Engineer: The site pairs greasy leucines and valines with charged lysines and aspartates, so a binder must cover hydrophobic surface while accommodating the charges around it. The target is a putative nucleic acid-binding protein from Thermococcus containing a PIN domain, and the design is a 66-residue minibinder.

Target sequence: MRVILDTSVLAKALLLPRKGLPEDIYQRELETHRKAKLVVKLCDNHKVSLPRAGLVEIASVLRRNGHRDVIPQVVESLSISYSVIGEDEIFEEALDVASLTGASGFDTYFIALAKLMGGLLITDDVKMARHAESIGVTPLLLRETTEEHLRDVLSPP

Starting binder: QLSAGRVSAFYRLIEAMDAMIEAVYENGLLKYSKLSKAQRALYRFALNYLGDDDDDLDDDDLDDDD

The predicted pose of the binder on its target:
């Protein structure tokens, strides 16, 4: 199948929850981290695409989280692992997405790419999932799914 | 046995980051001069996760490469 992984999923797969969180929040974030890693693993059996702007977004997320030194390795590994789609191929559809949903910044490129490819958009961002649904793009919201469901949806043929 | 080619470079990096966290947790501080440049970046990542931000590693130890 065709899959688009949003930056929130990539970040959750790379990063454990911060230690200072209240215990109930920490456990929910840890579960989401485990699910994100499972998604990345299962998606090795599928066609994964990213908008090129998504590489910029994950670099910014890592920098803000104090992880500057791993940015080159993360960007390189994503570029090797996935199909990275340039802005020229997405721009007109991203403009439509912005006009229809009011989604901002990087979100429009992820939703637009999923629409162009007819792919499953996997995200942990509730706002992105809501925007995608409003224009007929099927989201999978990581925080609201189970590992069992992930294994079913993303199983090899 | 499964081929390494079925595991993406991104998933391998995630596993390497997890392994470095485990190594630091079990063994404590690693000898920085024994780490490759790539391993040093993962080591600093692991230190940031396991403790407070360790700025001591940013200034000097990057120049210890052979």
């Amino acid at each position: 199948m065709r899959v688009i992984l949003d930056t929130s999923v990539l970040a959750k797969a790379l990063l454990l929850p911060r230690k200072g969180l209240p215990e109930d929040i920490y456990q929910r974030e840890l579960e989401t981290h485990r699910k994100a890693k499972l998604v990345v693993k299962l998606c090795d059996n599928h066609k994964v695409s990213l908008p090129r702007a998504g590489l910029v977004e994950i670099a910014s997320v890592l920098r803000r989280n104090g992880h500057r030194d791993v940015i080159p390795q993360v960007v390189e590994s994503l570029s090797i692992s996935y199909s990275v789609i340039g802005e020229d191929e997405i721009f007109e559809e991203a403009l439509d997405v912005a006009s229809l949903t009011g989604a901002s910044g990087f979100d429009t490129y992820f939703i637009a790419l999923a629409k162009l490819m007819g792919g499953l958009l996997i995200t942990d961002d509730v706002k992105m999932a809501r925007h995608a649904e409003s224009i007929g793009v099927t989201p999978l919201l990581l925080r609201e799914t189970t590992e069992e469901h992930l294994r079913d949806v993303l199983s090899p043929p | 046995q499964l081929s390494a080619g079925r595991v993406s470079a991104f998933y391998r990096l995630i596993e390497a980051m997890d392994a470095m966290i485990e190594a630091v947790y079990e063994n404590g501080l690693l000898k920085y001069s024994k780490l490759s440049k790539a391993q040093r970046a993962l080591y600093r990542f692991a230190l940031n996760y396991l403790g407070d931000d360790d700025d001591d590693l940013d200034d000097d130890d990057l120049d210890d490469d052979d």

Analyst: Every structure and binding effect here is computed, not measured. Each design is compared with the template, the best binder so far.

Engineer: Binder Tyr11 rests on target Val40 and Lys41, while binder Leu42 grazes target Val70 and Gln73. Do Tyr11 to Ala and Leu42 to Arg make the binder stickier in the prediction?

Analyst: No, less sticky. Ala11 only brushes target Val40 and Asp44, and Arg42 hardly reaches Gln73. Losing the ring's coverage may be the cost, though the substitutions aren't separated.

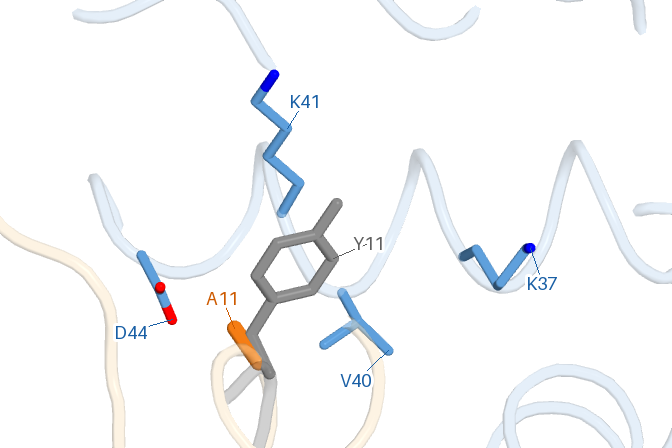
Tyr11 to Ala near target Val40 and Lys41, with the old side chain gray, the new one orange and target residues blue. Each close-up shows one of several predicted models, with close polar atoms joined by dashes; a bond that most other predictions lack is treated as absent in the text.

Engineer: Binder Val7, in a loop, skims target Asp44, and Asp18, on the first helix, forms a salt bridge with target Lys37. Is predicted binding preserved, improved or reduced following Val7 to Tyr and Asp18 to Glu?

Analyst: Improved, so this becomes the template. Tyr7 lies against target Lys41. Glu18 keeps the bridge, packs against Lys37 and hydrogen-bonds to target His33. Longer reach at either position could explain the gain.

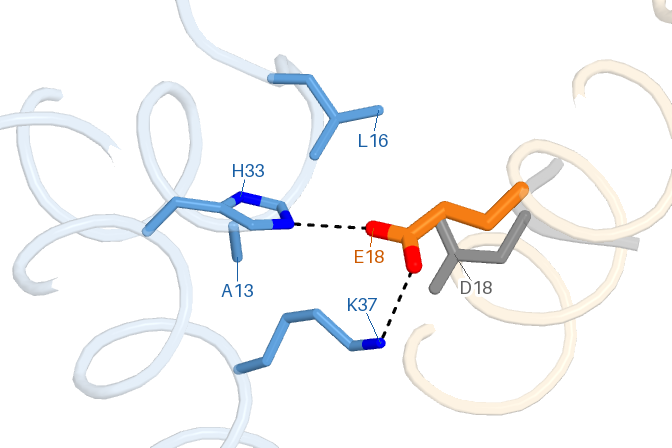
Asp18 to Glu beside target His33 and Lys37.

Engineer: On that helix, Ala9 touches target Ser77 and Ile80 and bonds through its backbone to Ser81. Binder Leu13 covers target Gln73, Val74 and Ser77. Which way does predicted binding move with Ala9 to Ser and Leu13 to Val?

Analyst: Sharply downward. Both new residues barely meet the target, and binder Ala38 and Asn48 lose their hydrogen bonds. Added polarity and a shorter side chain may together unseat the helix.

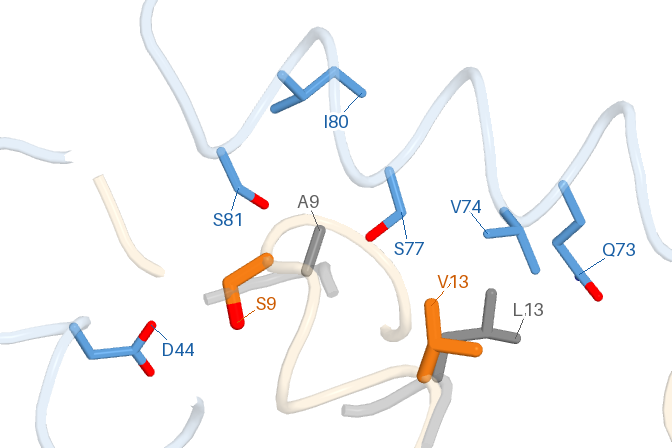
Ala9 to Ser and Leu13 to Val near target Gln73, Ser77 and Ile80.

Engineer: Ala38, on the binder's second helix, makes a backbone hydrogen bond to target Gln73. Say whether Ala38 to Asp raises predicted binding.

Analyst: It doesn't; binding is flat. Asp38 keeps the bond and adds packing against Gln73. A backbone interaction probably depends little on the side chain.

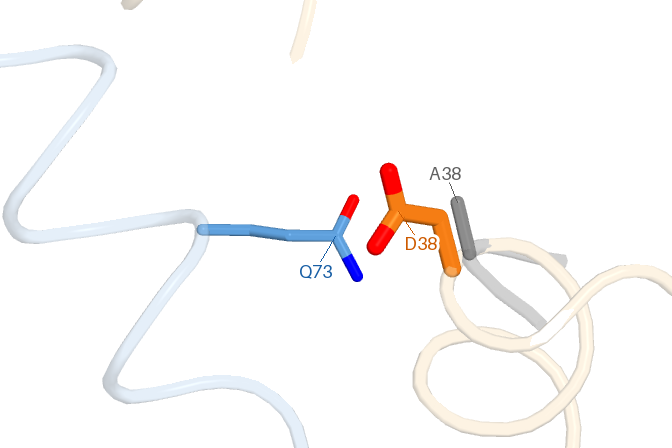
Ala38 to Asp beside target Gln73.

Engineer: Binder Ile14 sits against target Ala13, Lys37 and Val40. Binder Tyr49 touches target Leu16 and hydrogen-bonds to Pro17's backbone. Would adopting Ile14 to Thr and Tyr49 to Phe be a predicted improvement?

Analyst: No, a large setback, and the binder shifts. Thr14 retains only target Ala13, and Phe49 has no stable contact. Reduced hydrophobic bulk, the missing hydroxyl or both could be responsible.

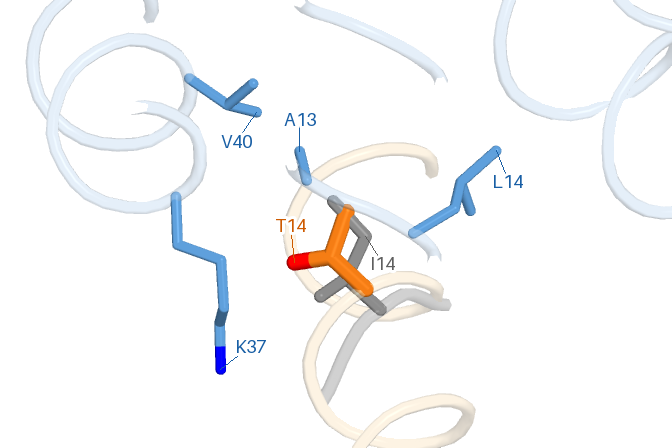
Ile14 to Thr near target Ala13, Lys37 and Val40.

Engineer: Binder Ser8 hydrogen-bonds to target Asp44 through both backbone and side chain. Binder Phe45 covers target Leu15, His67 and Val70. Are Ser8 to His and Phe45 to Leu expected to make it stickier?

Analyst: No, less sticky. His8 still bonds to Asp44, but not through its backbone, and Leu45 loses target Leu15. The binder moves, suggesting that one or both original residues help position it.

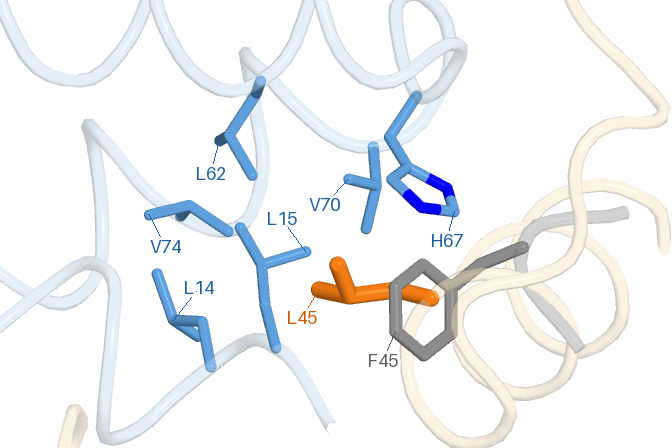
Phe45 to Leu near target Leu15, His67 and Val70.

Engineer: Return to binder Tyr49, against target Leu16 and Pro17. Does Tyr49 to Gln preserve, improve or reduce modelled binding?

Analyst: It preserves it. Gln49 packs against target Leu15, Leu16 and His67, hydrogen-bonding to His67 and Leu16's backbone, while binder Glu18 loses its bond to target His33. The amide seems to compensate for the ring. The template keeps tyrosine.

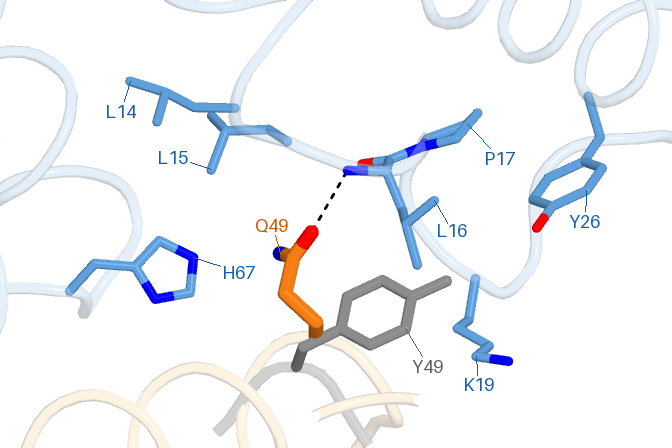
Tyr49 to Gln among target Leu15, Leu16, Pro17 and His67.

Engineer: Binder Ala9 bonds to target Ser81, and binder Ile14 touches target Ala13, Lys37 and Val40. Where does predicted binding go with Ala9 to Pro and Ile14 to Phe?

Analyst: Downward. Pro9 packs against target Ser77, Ile80 and Ser81 but lacks a backbone NH to donate. Phe14 trades target Val40 for Leu14, and neighboring contacts rearrange. Neither substitution can be blamed individually.

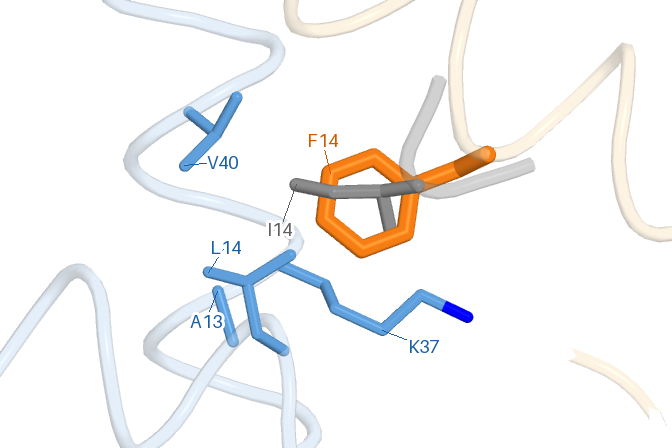
Ile14 to Phe near target Ala13, Leu14, Lys37 and Val40.

Engineer: Binder Phe10 nestles among target Leu10, Leu14, Val40, Ser77, Leu78 and Tyr82, with a backbone bond to Ser81. Binder Ile14 shares that valine. Say whether Phe10 to Leu with Ile14 to His raises predicted binding.

Analyst: It doesn't; it lowers it greatly, and no reliable bound arrangement emerges. Leucine may underfill the pocket, and histidine may be too polar for its surroundings.

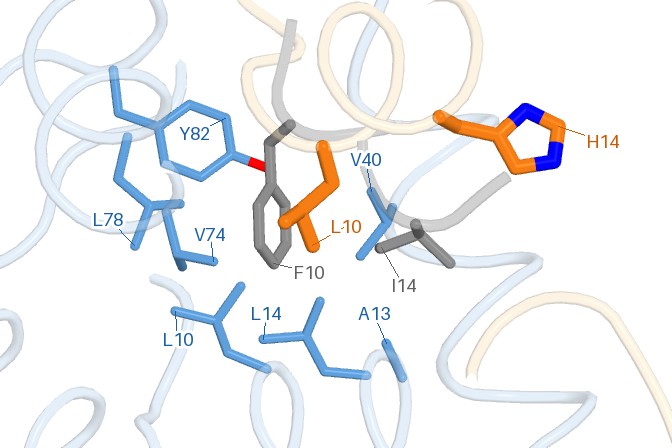
Phe10 to Leu and Ile14 to His, with target Leu10, Leu14, Val40 and Leu78.

Engineer: Binder Glu18 pairs with target Lys37 and hydrogen-bonds to His33. Would replacing the template with the Glu18 to Trp design improve predicted binding?

Analyst: No, a setback. Trp18 leans on target Leu16 and His33, but the salt bridge and hydrogen bond disappear. Packing apparently cannot replace an acid beside that lysine.

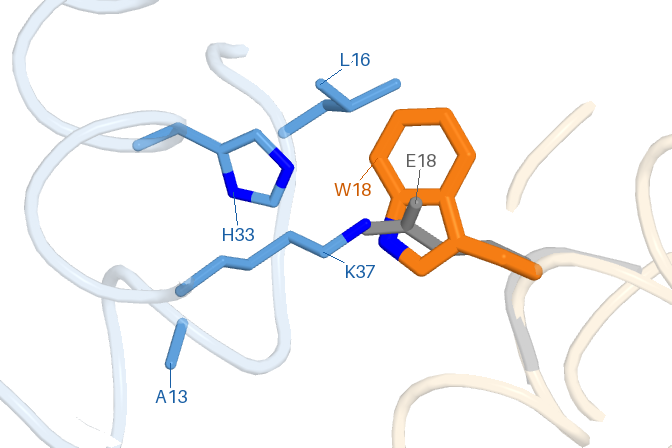
Glu18 to Trp near target Leu16, His33 and Lys37.

Engineer: Binder Phe10 occupies its leucine-lined pocket, and Ala38 bonds to target Gln73. Do Phe10 to Trp and Ala38 to Ser make the modelled binder stickier?

Analyst: No, far less sticky, with no trustworthy placement on the target. Since position 38 tolerates aspartate, an oversized tryptophan is the likelier cause, though serine isn't tested alone.

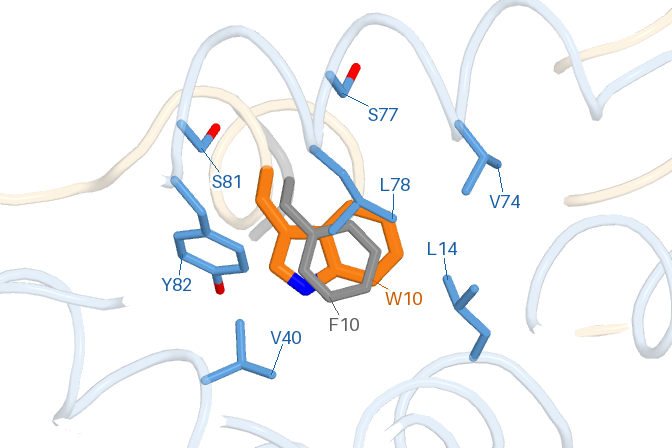
Phe10 to Trp, with target Leu14, Val40, Leu78 and Tyr82.

Engineer: Ala41, in the binder's second helix, touches target Asp69. Is predicted binding preserved, improved or reduced following Ala41 to Pro?

Analyst: Improved, and Pro41 joins the template. It keeps target Asp69 and also reaches Gln73. Proline often disrupts helices, but here its compact ring plausibly fills space against the target.

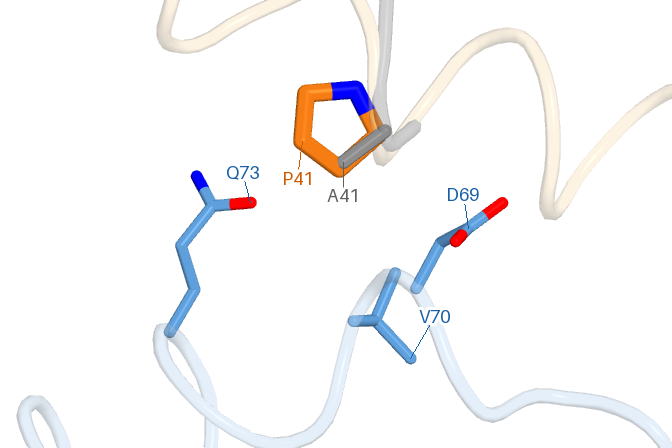
Ala41 to Pro near target Asp69, Val70 and Gln73.

Engineer: Binder Ala38 still has its backbone bond to target Gln73. Which direction does computed binding take with Ala38 to Glu?

Analyst: Neither; it stays flat. The bond persists and the longer acid finds no new partner, again suggesting that the backbone does the work.

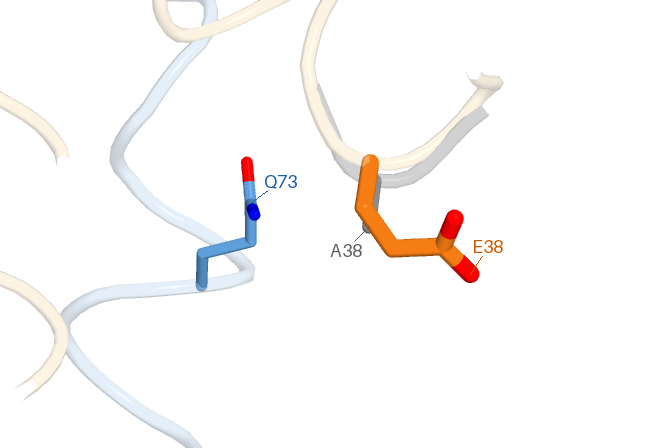
Ala38 to Glu beside target Gln73.

Engineer: Binder Ala9 meets target Ser77 and Ile80 and bonds to Ser81. Say whether Ala9 to Pro alone raises predicted binding.

Analyst: It doesn't; binding is level. Pro9 packs against those same residues, perhaps offsetting the lost hydrogen bond. That casts suspicion on Phe14, or the combination, in the earlier pairing, although the template has since changed.

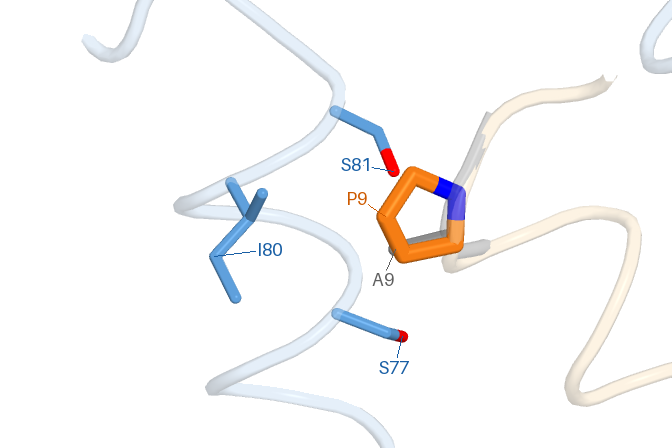
Ala9 to Pro near target Ser77, Ile80 and Ser81.

Engineer: Binder Asn48 hydrogen-bonds to target Gly66's backbone. Would Asn48 to Arg, together with Ala9 to Pro beside target Ser81, be a predicted improvement?

Analyst: No, a lateral change. Pro9 packs as before. Arg48 keeps the bond and adds a salt bridge to target Asp69, while binder Leu13 loses target Ser77. Binder Arg44 already pairs with that aspartate, so another charge may add little.

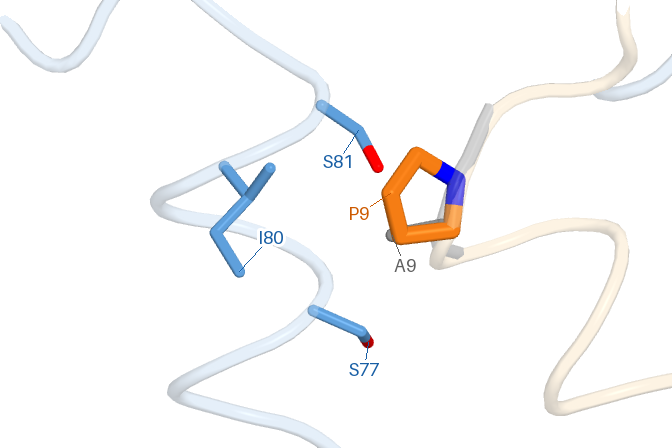
Ala9 to Pro against target Ser77, Ile80 and Ser81.

Engineer: Binder Ile14 contacts target Ala13, Lys37 and Val40, and binder Tyr49 contacts target Leu16, Pro17 and Lys19. Are Ile14 to Phe and Tyr49 to Gln predicted to make it stickier?

Analyst: No, about equally sticky. Phe14 keeps isoleucine's partners and adds target Leu14 and Lys41. Gln49 bonds to the backbones of target Leu14 and Leu16. However, binder Tyr7, Phe10 and Tyr11 lose some packing. Phe14 seems tolerable in some contexts.

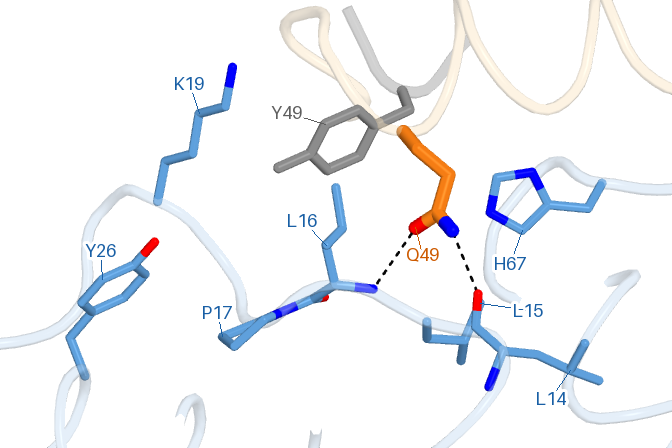
Tyr49 to Gln near target Leu14, Leu15, Leu16 and His67.

Engineer: Leu2, in the binder's opening loop, has no lasting target contact. Does Leu2 to Lys preserve, improve or reduce predicted binding?

Analyst: It preserves it. Lys2 finds no partner either, presumably because it lies outside the interface.

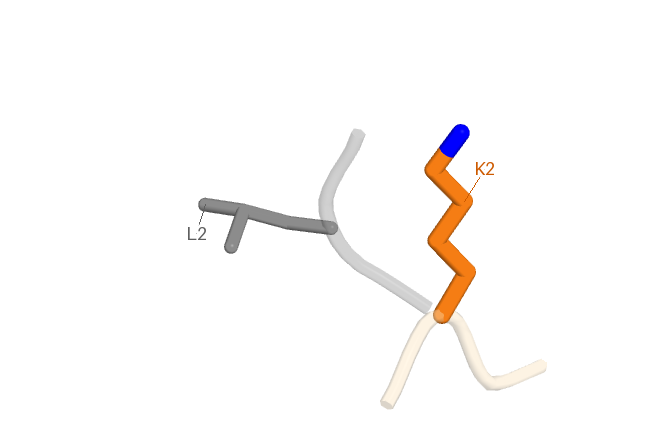
Leu2 to Lys, with the old binder overlaid on the new pose and no target residue close enough to draw.

Engineer: Binder Tyr11 covers target Val40 and Lys41, and Glu18 engages target His33 and Lys37. Which way does predicted binding move with Tyr11 to Leu and Glu18 to Asp?

Analyst: Downward. Leu11 keeps tyrosine's partners, but Asp18 retains only the salt bridge. Binder Tyr7 loses target Lys41, and binder Glu15 loses its bridge to target Lys37. Either smaller side chain could loosen this edge.

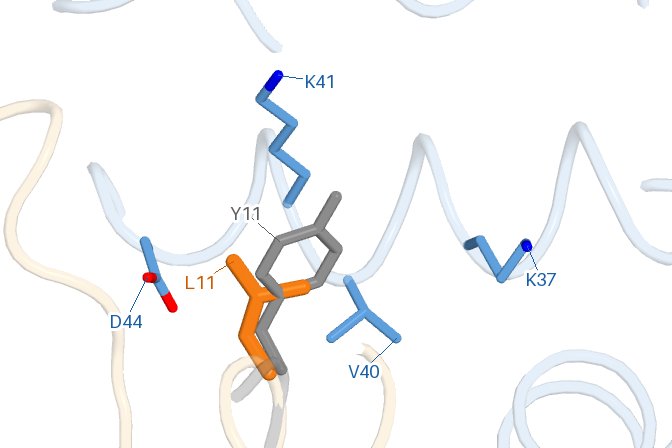
Tyr11 to Leu near target Val40 and Lys41.

Engineer: Which design comes out best?

Analyst: The one carrying Val7 to Tyr, Asp18 to Glu and Ala41 to Pro. It is predicted to bind better than the start, with a confidently modelled interface.

Final binder: QLSAGRYSAFYRLIEAMEAMIEAVYENGLLKYSKLSKAQRPLYRFALNYLGDDDDDLDDDDLDDDD

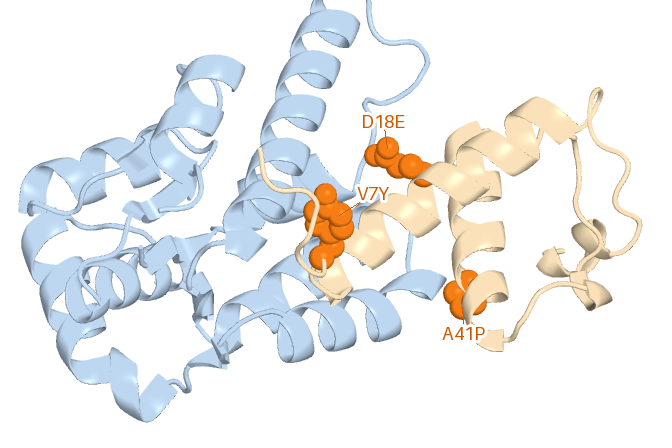
The final complex, with the target pale blue, the binder pale orange and side chains that differ from the start as orange spheres.

Engineer: What does this target want from a binder?

Analyst: The predictions favor a hydrophobic core on the binder's first helix: Phe10 in the pocket, flanked by Leu13 and a sizeable nonpolar residue at 14, with Ala or Pro at 9. At the rim, they favor Ser8 against target Asp44, Tyr7 and Tyr11 by target Lys41, and Glu18 reaching target Lys37. On the second helix, they favor Pro41, Phe45 and a side chain at 49 that can both pack and hydrogen-bond, such as Tyr or Gln. Binder positions 2, 38 and 48 accept some charged replacements without predicted gain.

The predictions discourage replacing the acid at 18 with a bulky aromatic. They also warn against resizing Phe10, shrinking Tyr11, Leu13 or Phe45, and making position 14 polar, though those warnings rest on paired substitutions.